# Fitting a minibinder to the loops of a DUF7689 domain

How can a small helical protein grip a surface where greasy side chains lie among charges and exposed backbone? Covering nonpolar groups is generally favorable, but covering a polar group is costly unless it finds a new partner. This site, formed largely by loops of a DUF7689 domain-containing protein from Cyanophyceae, presents both kinds of group.

Target: MDINAELEQDWPNLSQTNYRVTSPHTGDYNCLAWAVYEEDRWWSPLPEEDYYWPEGVPRKVSIDAFVKAYETVGFVVCEAGDFEPNLEKLAIYATPDGRPQHVARQLSNRQWTSKLGRLEDVEHELKGLEGQLYGAVVVFMGRKRN

Starting design, a 71-residue minibinder: DPLVELAEDYATMYERDYLPSIDPDEFAESAEAYFREHFTPEEAAEAIRVLRSMLAEAEREYRAWRAANRQ

Predicted complex (target, then binder):
Amino acid sequence: MDINAELEQDWPNLSQTNYRVTSPHTGDYNCLAWAVYEEDRWWSPLPEEDYYWPEGVPRKVSIDAFVKAYETVGFVVCEAGDFEPNLEKLAIYATPDGRPQHVARQLSNRQWTSKLGRLEDVEHELKGLEGQLYGAVVVFMGRKRN
Amino acid sequence: DPLVELAEDYATMYERDYLPSIDPDEFAESAEAYFREHFTPEEAAEAIRVLRSMLAEAEREYRAWRAANRQ
Repeated sequence: MDINAELEQDWPNLSQTNYRVTSPHTGDYNCLAWAVYEEDRWWSPLPEEDYYWPEGVPRKVSIDAFVKAYETVGFVVCEAGDFEPNLEKLAIYATPDGRPQHVARQLSNRQWTSKLGRLEDVEHELKGLEGQLYGAVVVFMGRKRN
Repeated sequence: DPLVELAEDYATMYERDYLPSIDPDEFAESAEAYFREHFTPEEAAEAIRVLRSMLAEAEREYRAWRAANRQ
């Protein structure tokens, strides 16, 4: 089974979209790190030494803690995911019970990029990754482009 | 209970970052090493039990969902 067919089994909405796999399989970083251009560590609120989490931010797997983590690098909550040339944007996915499941970063071509756990990076539409595993987008954050 | 909350956070981490590619027993073994290192034996045993129960539930739900939706 090719890589696209395997991803579409876990994220069925991808099959209805134009998406691209943009990296090999790797456990070197996760979606939280990739959202801020990092490829060499995991961002995680869990207390293990190998995980990075910004100092002073609660170590909780919660939307509020994720928001606070990205505030340390200049993001603020914003109302919409529409592309704005002067802003970088993030989208936080959560399941209906409110647990954060995924983070994607907006690209200048109006697509999004994210790391699928230990799998590949993909370029995708937001709705392409919504579903059983990641839930739906519930928060956008933005910061001024450098 | 803070330790139960920590076990719940570990289970959410598994669902988010590991589930398609890592066996729940493999993930649990790493987490258990942390619990045994940082908590009393009684606390660690309870956290491990809660964590393994939640991972088994997550794995069952994932497999059932995938089987039902990939006809």

All structures and outcomes here are computed, not measured, with binding judged by how a structure prediction model scores each interface. Each variant is built on, and compared with, the best so far, called the working design. Changes are always in the binder, and target residues are identified as such.

## 1. Leu6→Arg + Glu8→Tyr

What happens when helix 1 takes an arginine at position 6 and a tyrosine at 8?

Result: Predicted binding is reduced, and the starting design stays. Leu6 rests against target Pro47, whereas Arg6 hydrogen-bonds to the backbone of target Arg59. Tyr8, like Glu8, only grazes target Arg99. Binder Asp9 also loses its hydrogen bond to the backbone of target Val61. The new bond may not repay these losses, though neither change is tested alone.

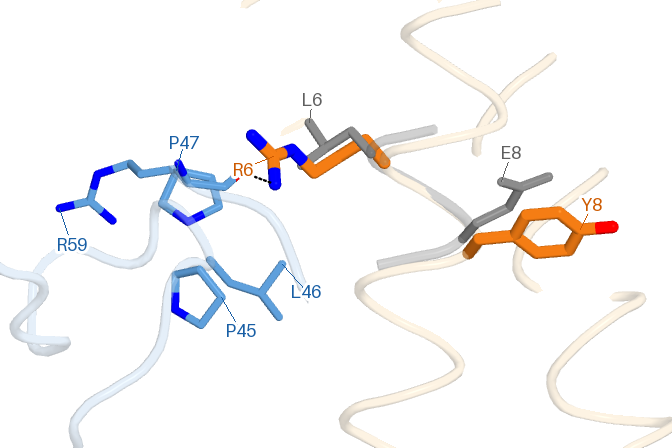
Leu6→Arg + Glu8→Tyr near target Pro47 and Arg59, with old side chains gray, new ones orange and target residues blue. In every panel, a dashed line is a polar contact in that particular model; some don't hold up in repeat predictions, and the text doesn't count them.

## 2. Trp65→Leu + Arg70→Lys

How does helix 3 fare with leucine at 65 and lysine at 70?

Result: Predicted binding is improved, and this becomes the working design. Trp65 touches target Asp10, Pro12, Gln132 and Leu133, while Leu65 keeps only the last two. Lys70 brushes target Gln9, where Arg70 has no steady contact. Binder Arg66 and Asn69 gain backbone-mediated hydrogen bonds with that glutamine, and binder Ser21 meets target Arg118. The smaller leucine may let the helix settle differently, but the credit belongs to the pair.

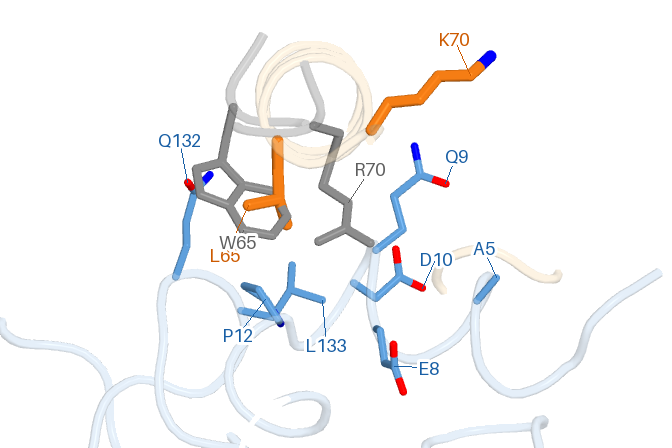
Trp65→Leu + Arg70→Lys near target Gln9, Asp10, Pro12, Gln132 and Leu133.

## 3. Met13→Ser + Glu61→Phe

What follows from serine midway along helix 1 and phenylalanine in helix 3?

Result: Predicted binding is sharply reduced, and the model cannot place the binder with confidence. In the working design, Met13 nestles against target Ser44, Pro45, Leu46 and Val61, while Glu61 hardly reaches target Gln132. Serine is too short and polar to fill methionine's place, making it the likelier cause, although Phe61 may contribute.

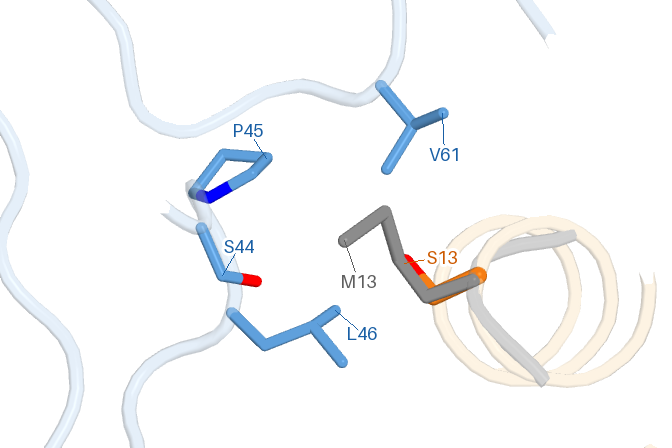
Met13→Ser overlaid on the working design's pose, with target Ser44, Pro45, Leu46 and Val61.

## 4. Asp9→Arg + Thr12→Val

How does helix 1 respond to a reversed charge at 9 and valine at 12?

Result: The variant scores far below the working design, with no reliable binding arrangement. Asp9 and Thr12 both lie against target Val61; Asp9 hydrogen-bonds to its backbone, and Thr12 to target Arg99. Valine lacks threonine's hydroxyl, and arginine brings positive charge toward target Arg59 and Lys60. Either could be disruptive.

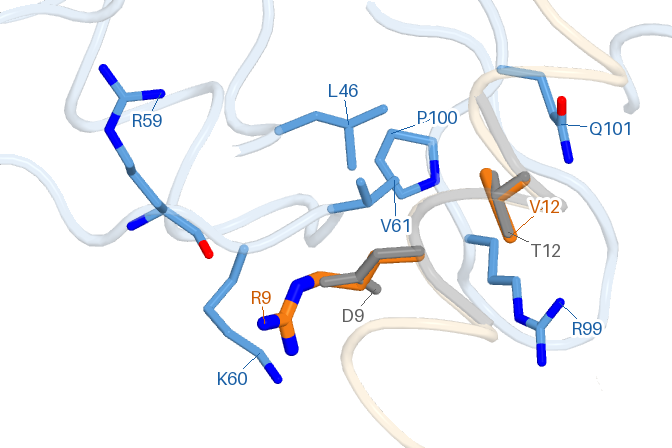
Asp9→Arg + Thr12→Val overlaid on the working design's pose, near target Lys60, Val61 and Arg99.

## 5. Tyr18→Gly + Asp23→Pro

What about glycine at the end of helix 1 and proline in the following loop?

Result: Predicted binding is essentially unchanged, so neither change is kept. Tyr18 lies against target Trp42 and Arg118 and hydrogen-bonds to target Tyr51. Gly18 holds none of these contacts, and position 23 has no steady partner either way. A well-connected side chain can apparently be dispensable, for reasons the contacts do not reveal.

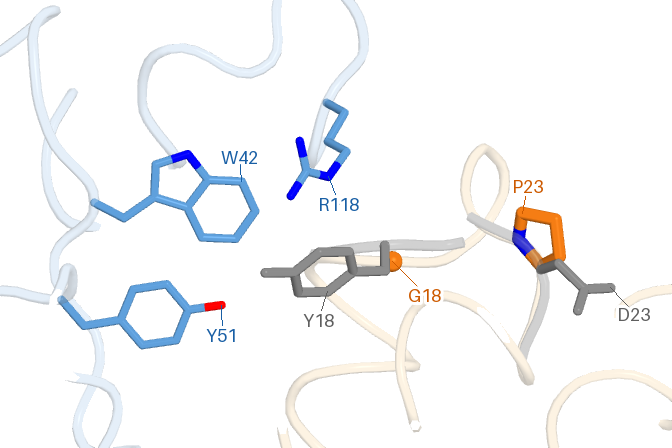
Tyr18→Gly + Asp23→Pro, with target Trp42, Tyr51 and Arg118.

## 6. Glu8→Ala + Asp17→Glu

What if one acid in helix 1 becomes alanine and another grows longer?

Result: The variant scores about level with the working design, which stays. Position 8 goes from grazing target Arg99 to bonding with it through the backbone. Glu17 touches target Asn30 without Asp17's hydrogen bond to it, and keeps both the contact with target Trp42 and the backbone-to-backbone bond with target Arg118. A longer acid seems acceptable here.

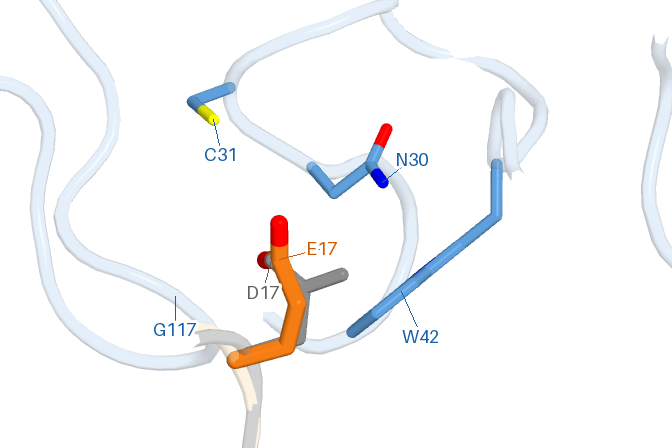
Asp17→Glu beside target Asn30, Cys31, Trp42 and Gly117.

## 7. Leu65→Ala + Ala67→Glu

How do alanine at 65 and glutamate at 67 affect helix 3?

Result: This variant is less likely to bind, by the model, and is set aside. Ala65 still reaches target Gln132 but loses leucine's contact with target Leu133. Glu67 gives up alanine's faint touch on target Gln9, and binder Asn69 no longer rests against that residue. Position 65 may need more nonpolar bulk than alanine offers, though Glu67 could share the blame.

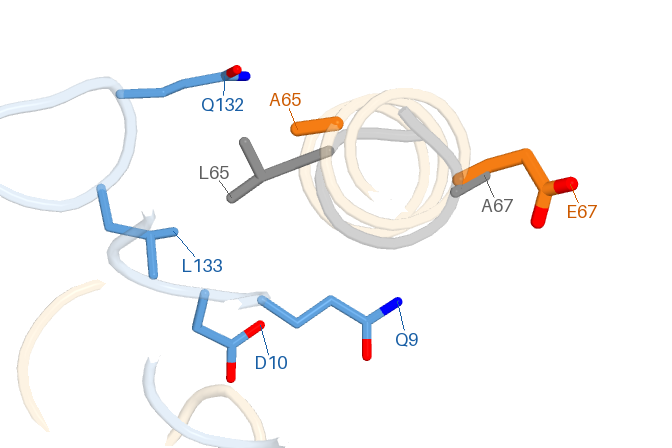
Leu65→Ala + Ala67→Glu near target Gln9, Asp10, Gln132 and Leu133.

## 8. Tyr62→His

What does exchanging one ring for another do in helix 3?

Result: Predicted affinity is lower, so Tyr62 stays. Histidine preserves the hydrogen bond and packing with target Asp10 but loses target Leu133. Binder Arg66 also loses its salt bridge to target Glu6, although some contacts form elsewhere. This single change suggests that tyrosine's larger, less polar ring matters beyond its hydrogen bond.

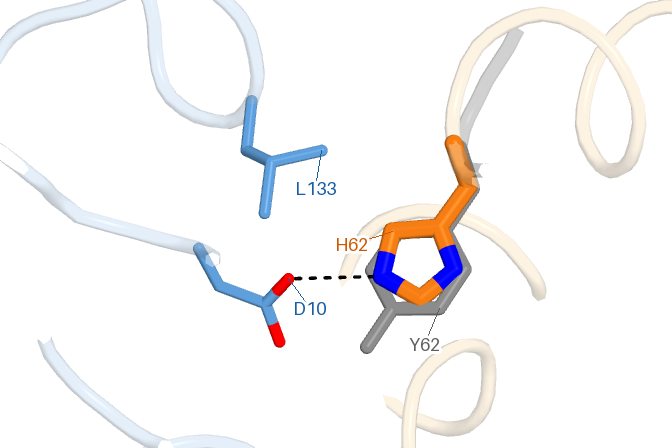
Tyr62→His beside target Asp10 and Leu133.

## 9. Glu61→Arg

What happens when the charge at 61 in helix 3 is reversed?

Result: Predicted affinity is about the same, and the change is not adopted. Glu61 only skims target Gln132, and Arg61 has no lasting partner. Charge probably matters little at this edge of the interface.

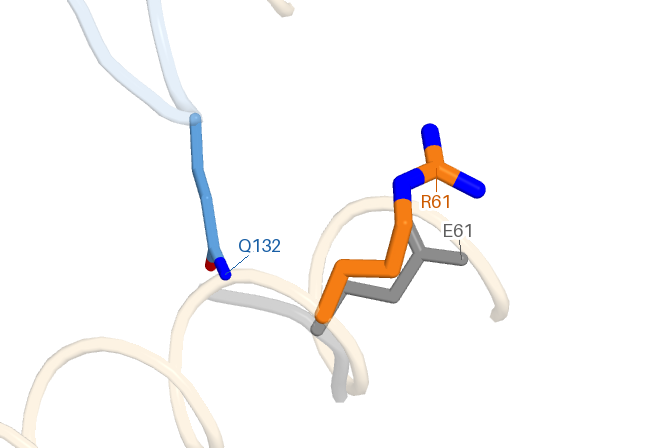
Glu61→Arg near target Gln132.

## 10. Arg16→Lys + Asp17→Val

How do lysine and valine fare side by side in helix 1?

Result: The variant is inferior by the score and is dropped. Arg16 lies against target Leu32, Phe66 and Gln101, hydrogen-bonding to the glutamine's backbone. Lys16 merely packs against target Gln101 and Leu133. Val17 loses the bonds to target Asn30 and Arg118, making only glancing contact with target Trp42, Gln101 and Gly117. Both positions give up interactions, so either could be responsible.

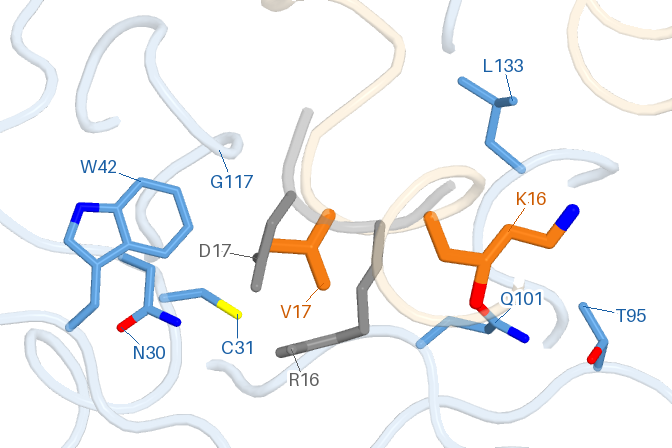
Arg16→Lys + Asp17→Val among target Asn30, Trp42, Gln101, Gly117 and Leu133.

## 11. Glu8→Arg

What does a positive charge at position 8 of helix 1 do?

Result: Predicted binding is practically unchanged, and Glu8 remains. Arg8 presses against target Arg99, which glutamate scarcely touches, bringing like charges together. Binder Glu5 loses its salt bridge to target Lys60, while binder Tyr34 gains contact with target Glu48. Water may soften the repulsion at this peripheral position.

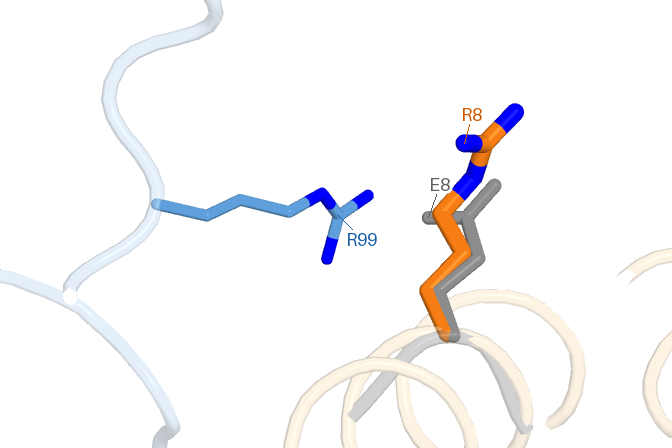
Glu8→Arg beside target Arg99.

## 12. Tyr34→Phe

What is the effect of removing a hydroxyl from helix 2?

Result: The two designs score about alike, so the working design stands. Both rings rest on target Pro47, which suggests that this contact needs no hydroxyl.

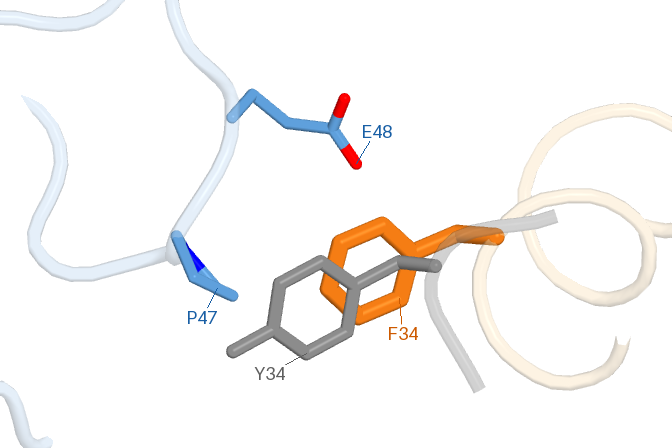
Tyr34→Phe beside target Pro47 and Glu48.

## 13. Tyr18→His + Ser30→Asp

What comes of histidine in helix 1 together with aspartate in helix 2?

Result: Predicted affinity holds roughly steady, and neither change is retained. His18 keeps contact with target Trp42 and hydrogen-bonds to target Arg118 instead of target Tyr51. Asp30, like serine, only brushes target Glu48. As with glycine, position 18 appears tolerant.

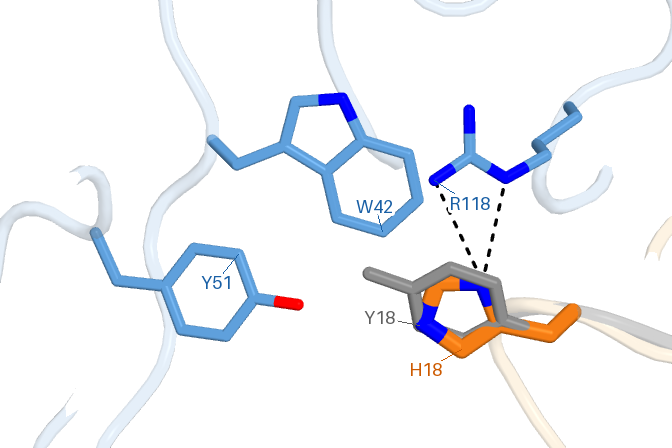
Tyr18→His beside target Trp42, Tyr51 and Arg118.

## 14. Arg16→Ile

What happens when a branched hydrocarbon replaces this charged side chain in helix 1?

Result: Predicted binding is greatly improved, and this becomes the working design. Ile16 gives up target Leu32 and the hydrogen bond to the backbone of target Gln101, packing instead against target Phe66, Pro100 and Gln101. Next door, binder Glu15 gains a salt bridge with target Arg99 and a hydrogen bond to target Gln101, while binder Asp17 gains packing against target Asn30.

Isoleucine probably suits this largely nonpolar spot because it fills it without burying a charge, a cost that arginine and lysine could both incur.

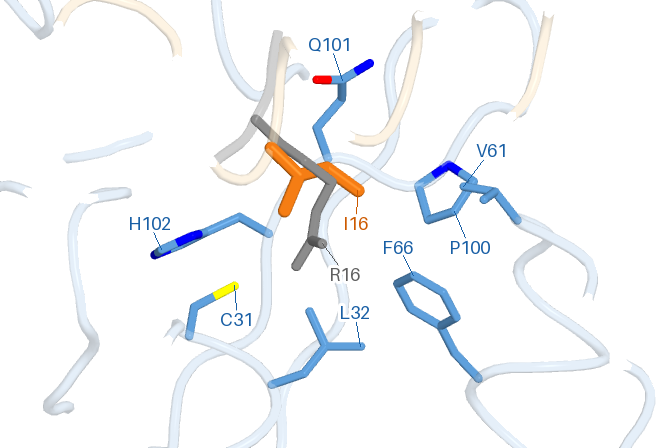
Arg16→Ile among target Leu32, Phe66, Pro100 and Gln101.

## 15. Asp17→Phe

How does a nonpolar ring fare at the next position?

Result: Predicted affinity is much lower, so Asp17 stays. Phe17 adds contacts with target Cys31 and Leu32 and keeps the backbone bond to target Arg118, but cannot hydrogen-bond to target Asn30. Binder Ile16 loses target Phe66, and binder Glu15 loses its bond to target Gln101. Since glutamate is tolerated without the Asn30 bond, the likelier problem is lost polarity or a ring that displaces its neighbors.

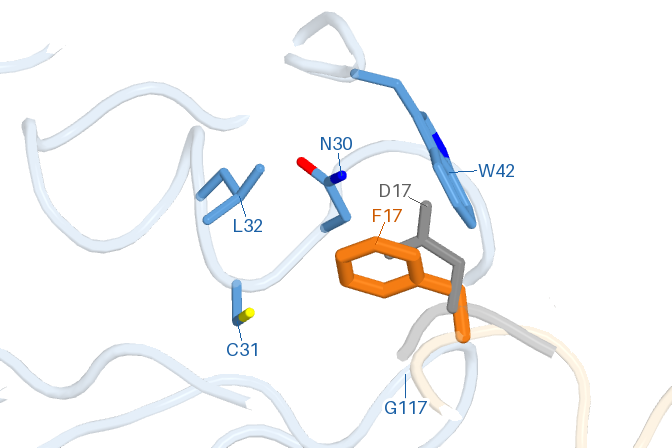
Asp17→Phe among target Asn30, Cys31, Leu32 and Trp42.

## 16. Tyr18→Gly + Leu65→Ile

What results from glycine at 18 combined with leucine's isomer at 65?

Result: The variant is about as likely to bind, by the model, and is not carried forward. Gly18 again sheds tyrosine's contacts. Ile65 loses target Asp10 but keeps target Gln132 and Leu133, consistent with a medium-sized hydrocarbon being enough there.

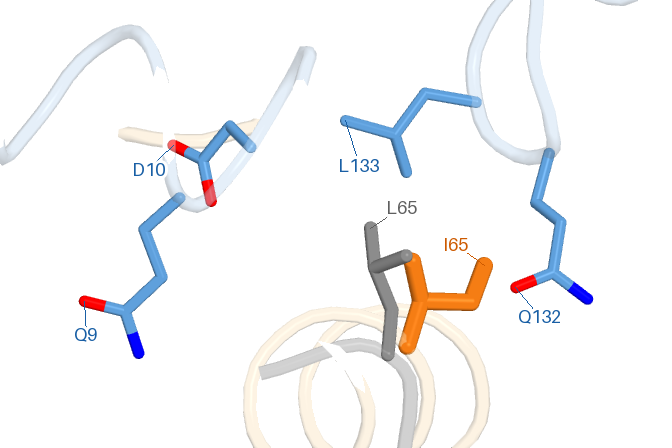
Leu65→Ile near target Gln9, Asp10, Gln132 and Leu133.

## 17. Arg66→Leu

What does replacing this charge in helix 3 with leucine do?

Result: Predicted binding is about unchanged, and Arg66 remains. Arginine forms salt bridges with target Glu6 and Asp10 and hydrogen-bonds to target Gln9, whereas leucine only leans on that glutamine. Surface salt bridges compete with water, which may explain why these appear to add little.

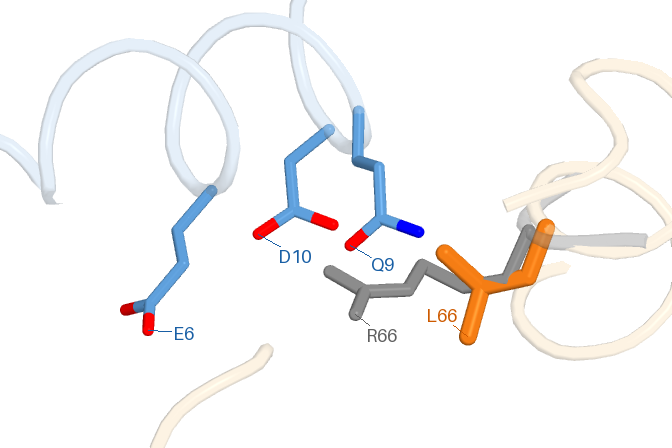
Arg66→Leu near target Glu6, Gln9 and Asp10.

## 18. Tyr10→Ile + Asp17→Leu

How does helix 1 fare with aliphatic side chains at both 10 and 17?

Result: The variant is far inferior by the score and is discarded. Tyr10 spans target Leu46, Pro47 and Glu48, hydrogen-bonding to the last, while Ile10 reaches only Leu46. Leu17 keeps aspartate's packing and backbone bond but loses the hydrogen bond to target Asn30. Binder Asp9 gains a salt bridge with target Lys60, evidently too little to compensate. The outcome fits a preference for an acid at 17, though Ile10 may also be costly.

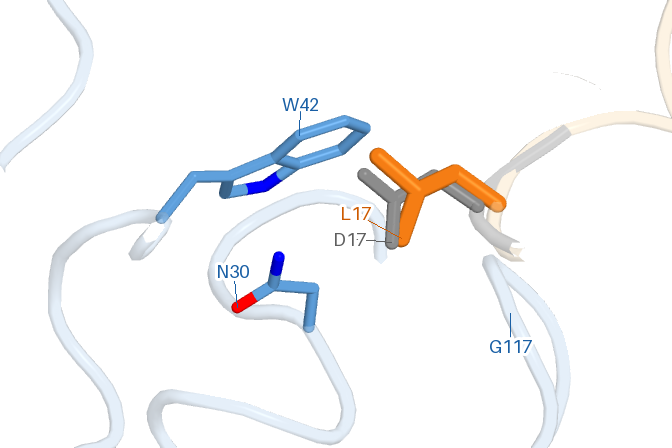
Asp17→Leu beside target Asn30, Trp42 and Gly117.

## The final design

The best design is variant 14, carrying Arg16→Ile + Trp65→Leu + Arg70→Lys. It scores far above the start, and its interface is predicted with confidence.

Final sequence: DPLVELAEDYATMYEIDYLPSIDPDEFAESAEAYFREHFTPEEAAEAIRVLRSMLAEAEREYRALRAANKQ

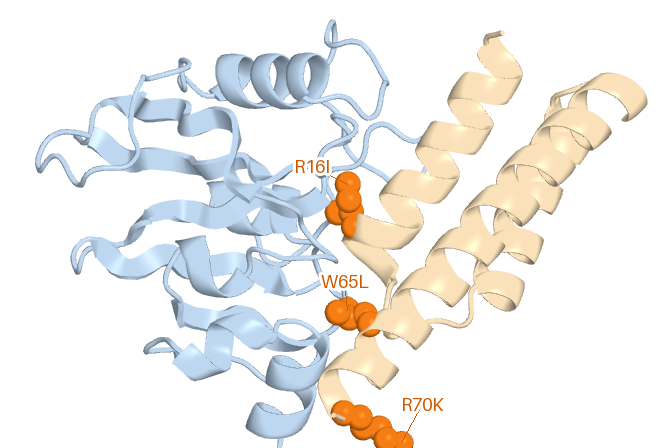
The whole final complex, with the target pale blue, the binder pale orange and side chains that differ from the start as orange spheres.

## What this target wants

In helix 1, the predictions favor opposite chemistries side by side: a compact hydrophobe at 16, against target Phe66 and Pro100, and an acid at 17, beside target Asn30. They also favor keeping Leu6 and Tyr10 on target Pro47, and Asp9, Thr12 and Met13 around target Val61, although that evidence comes from paired changes.

In helix 3, they favor tyrosine at 62, reaching both target Asp10 and Leu133, and probably leucine or isoleucine at 65. Binder positions 8, 18 and 66 appear tolerant, as do a charge reversal at 61 and phenylalanine at 34.

The predictions argue against positive charge at 16, nonpolar side chains at 17, and probably very small ones at 13 or 65. Matching each side chain to its surroundings appears to matter more than adding contacts.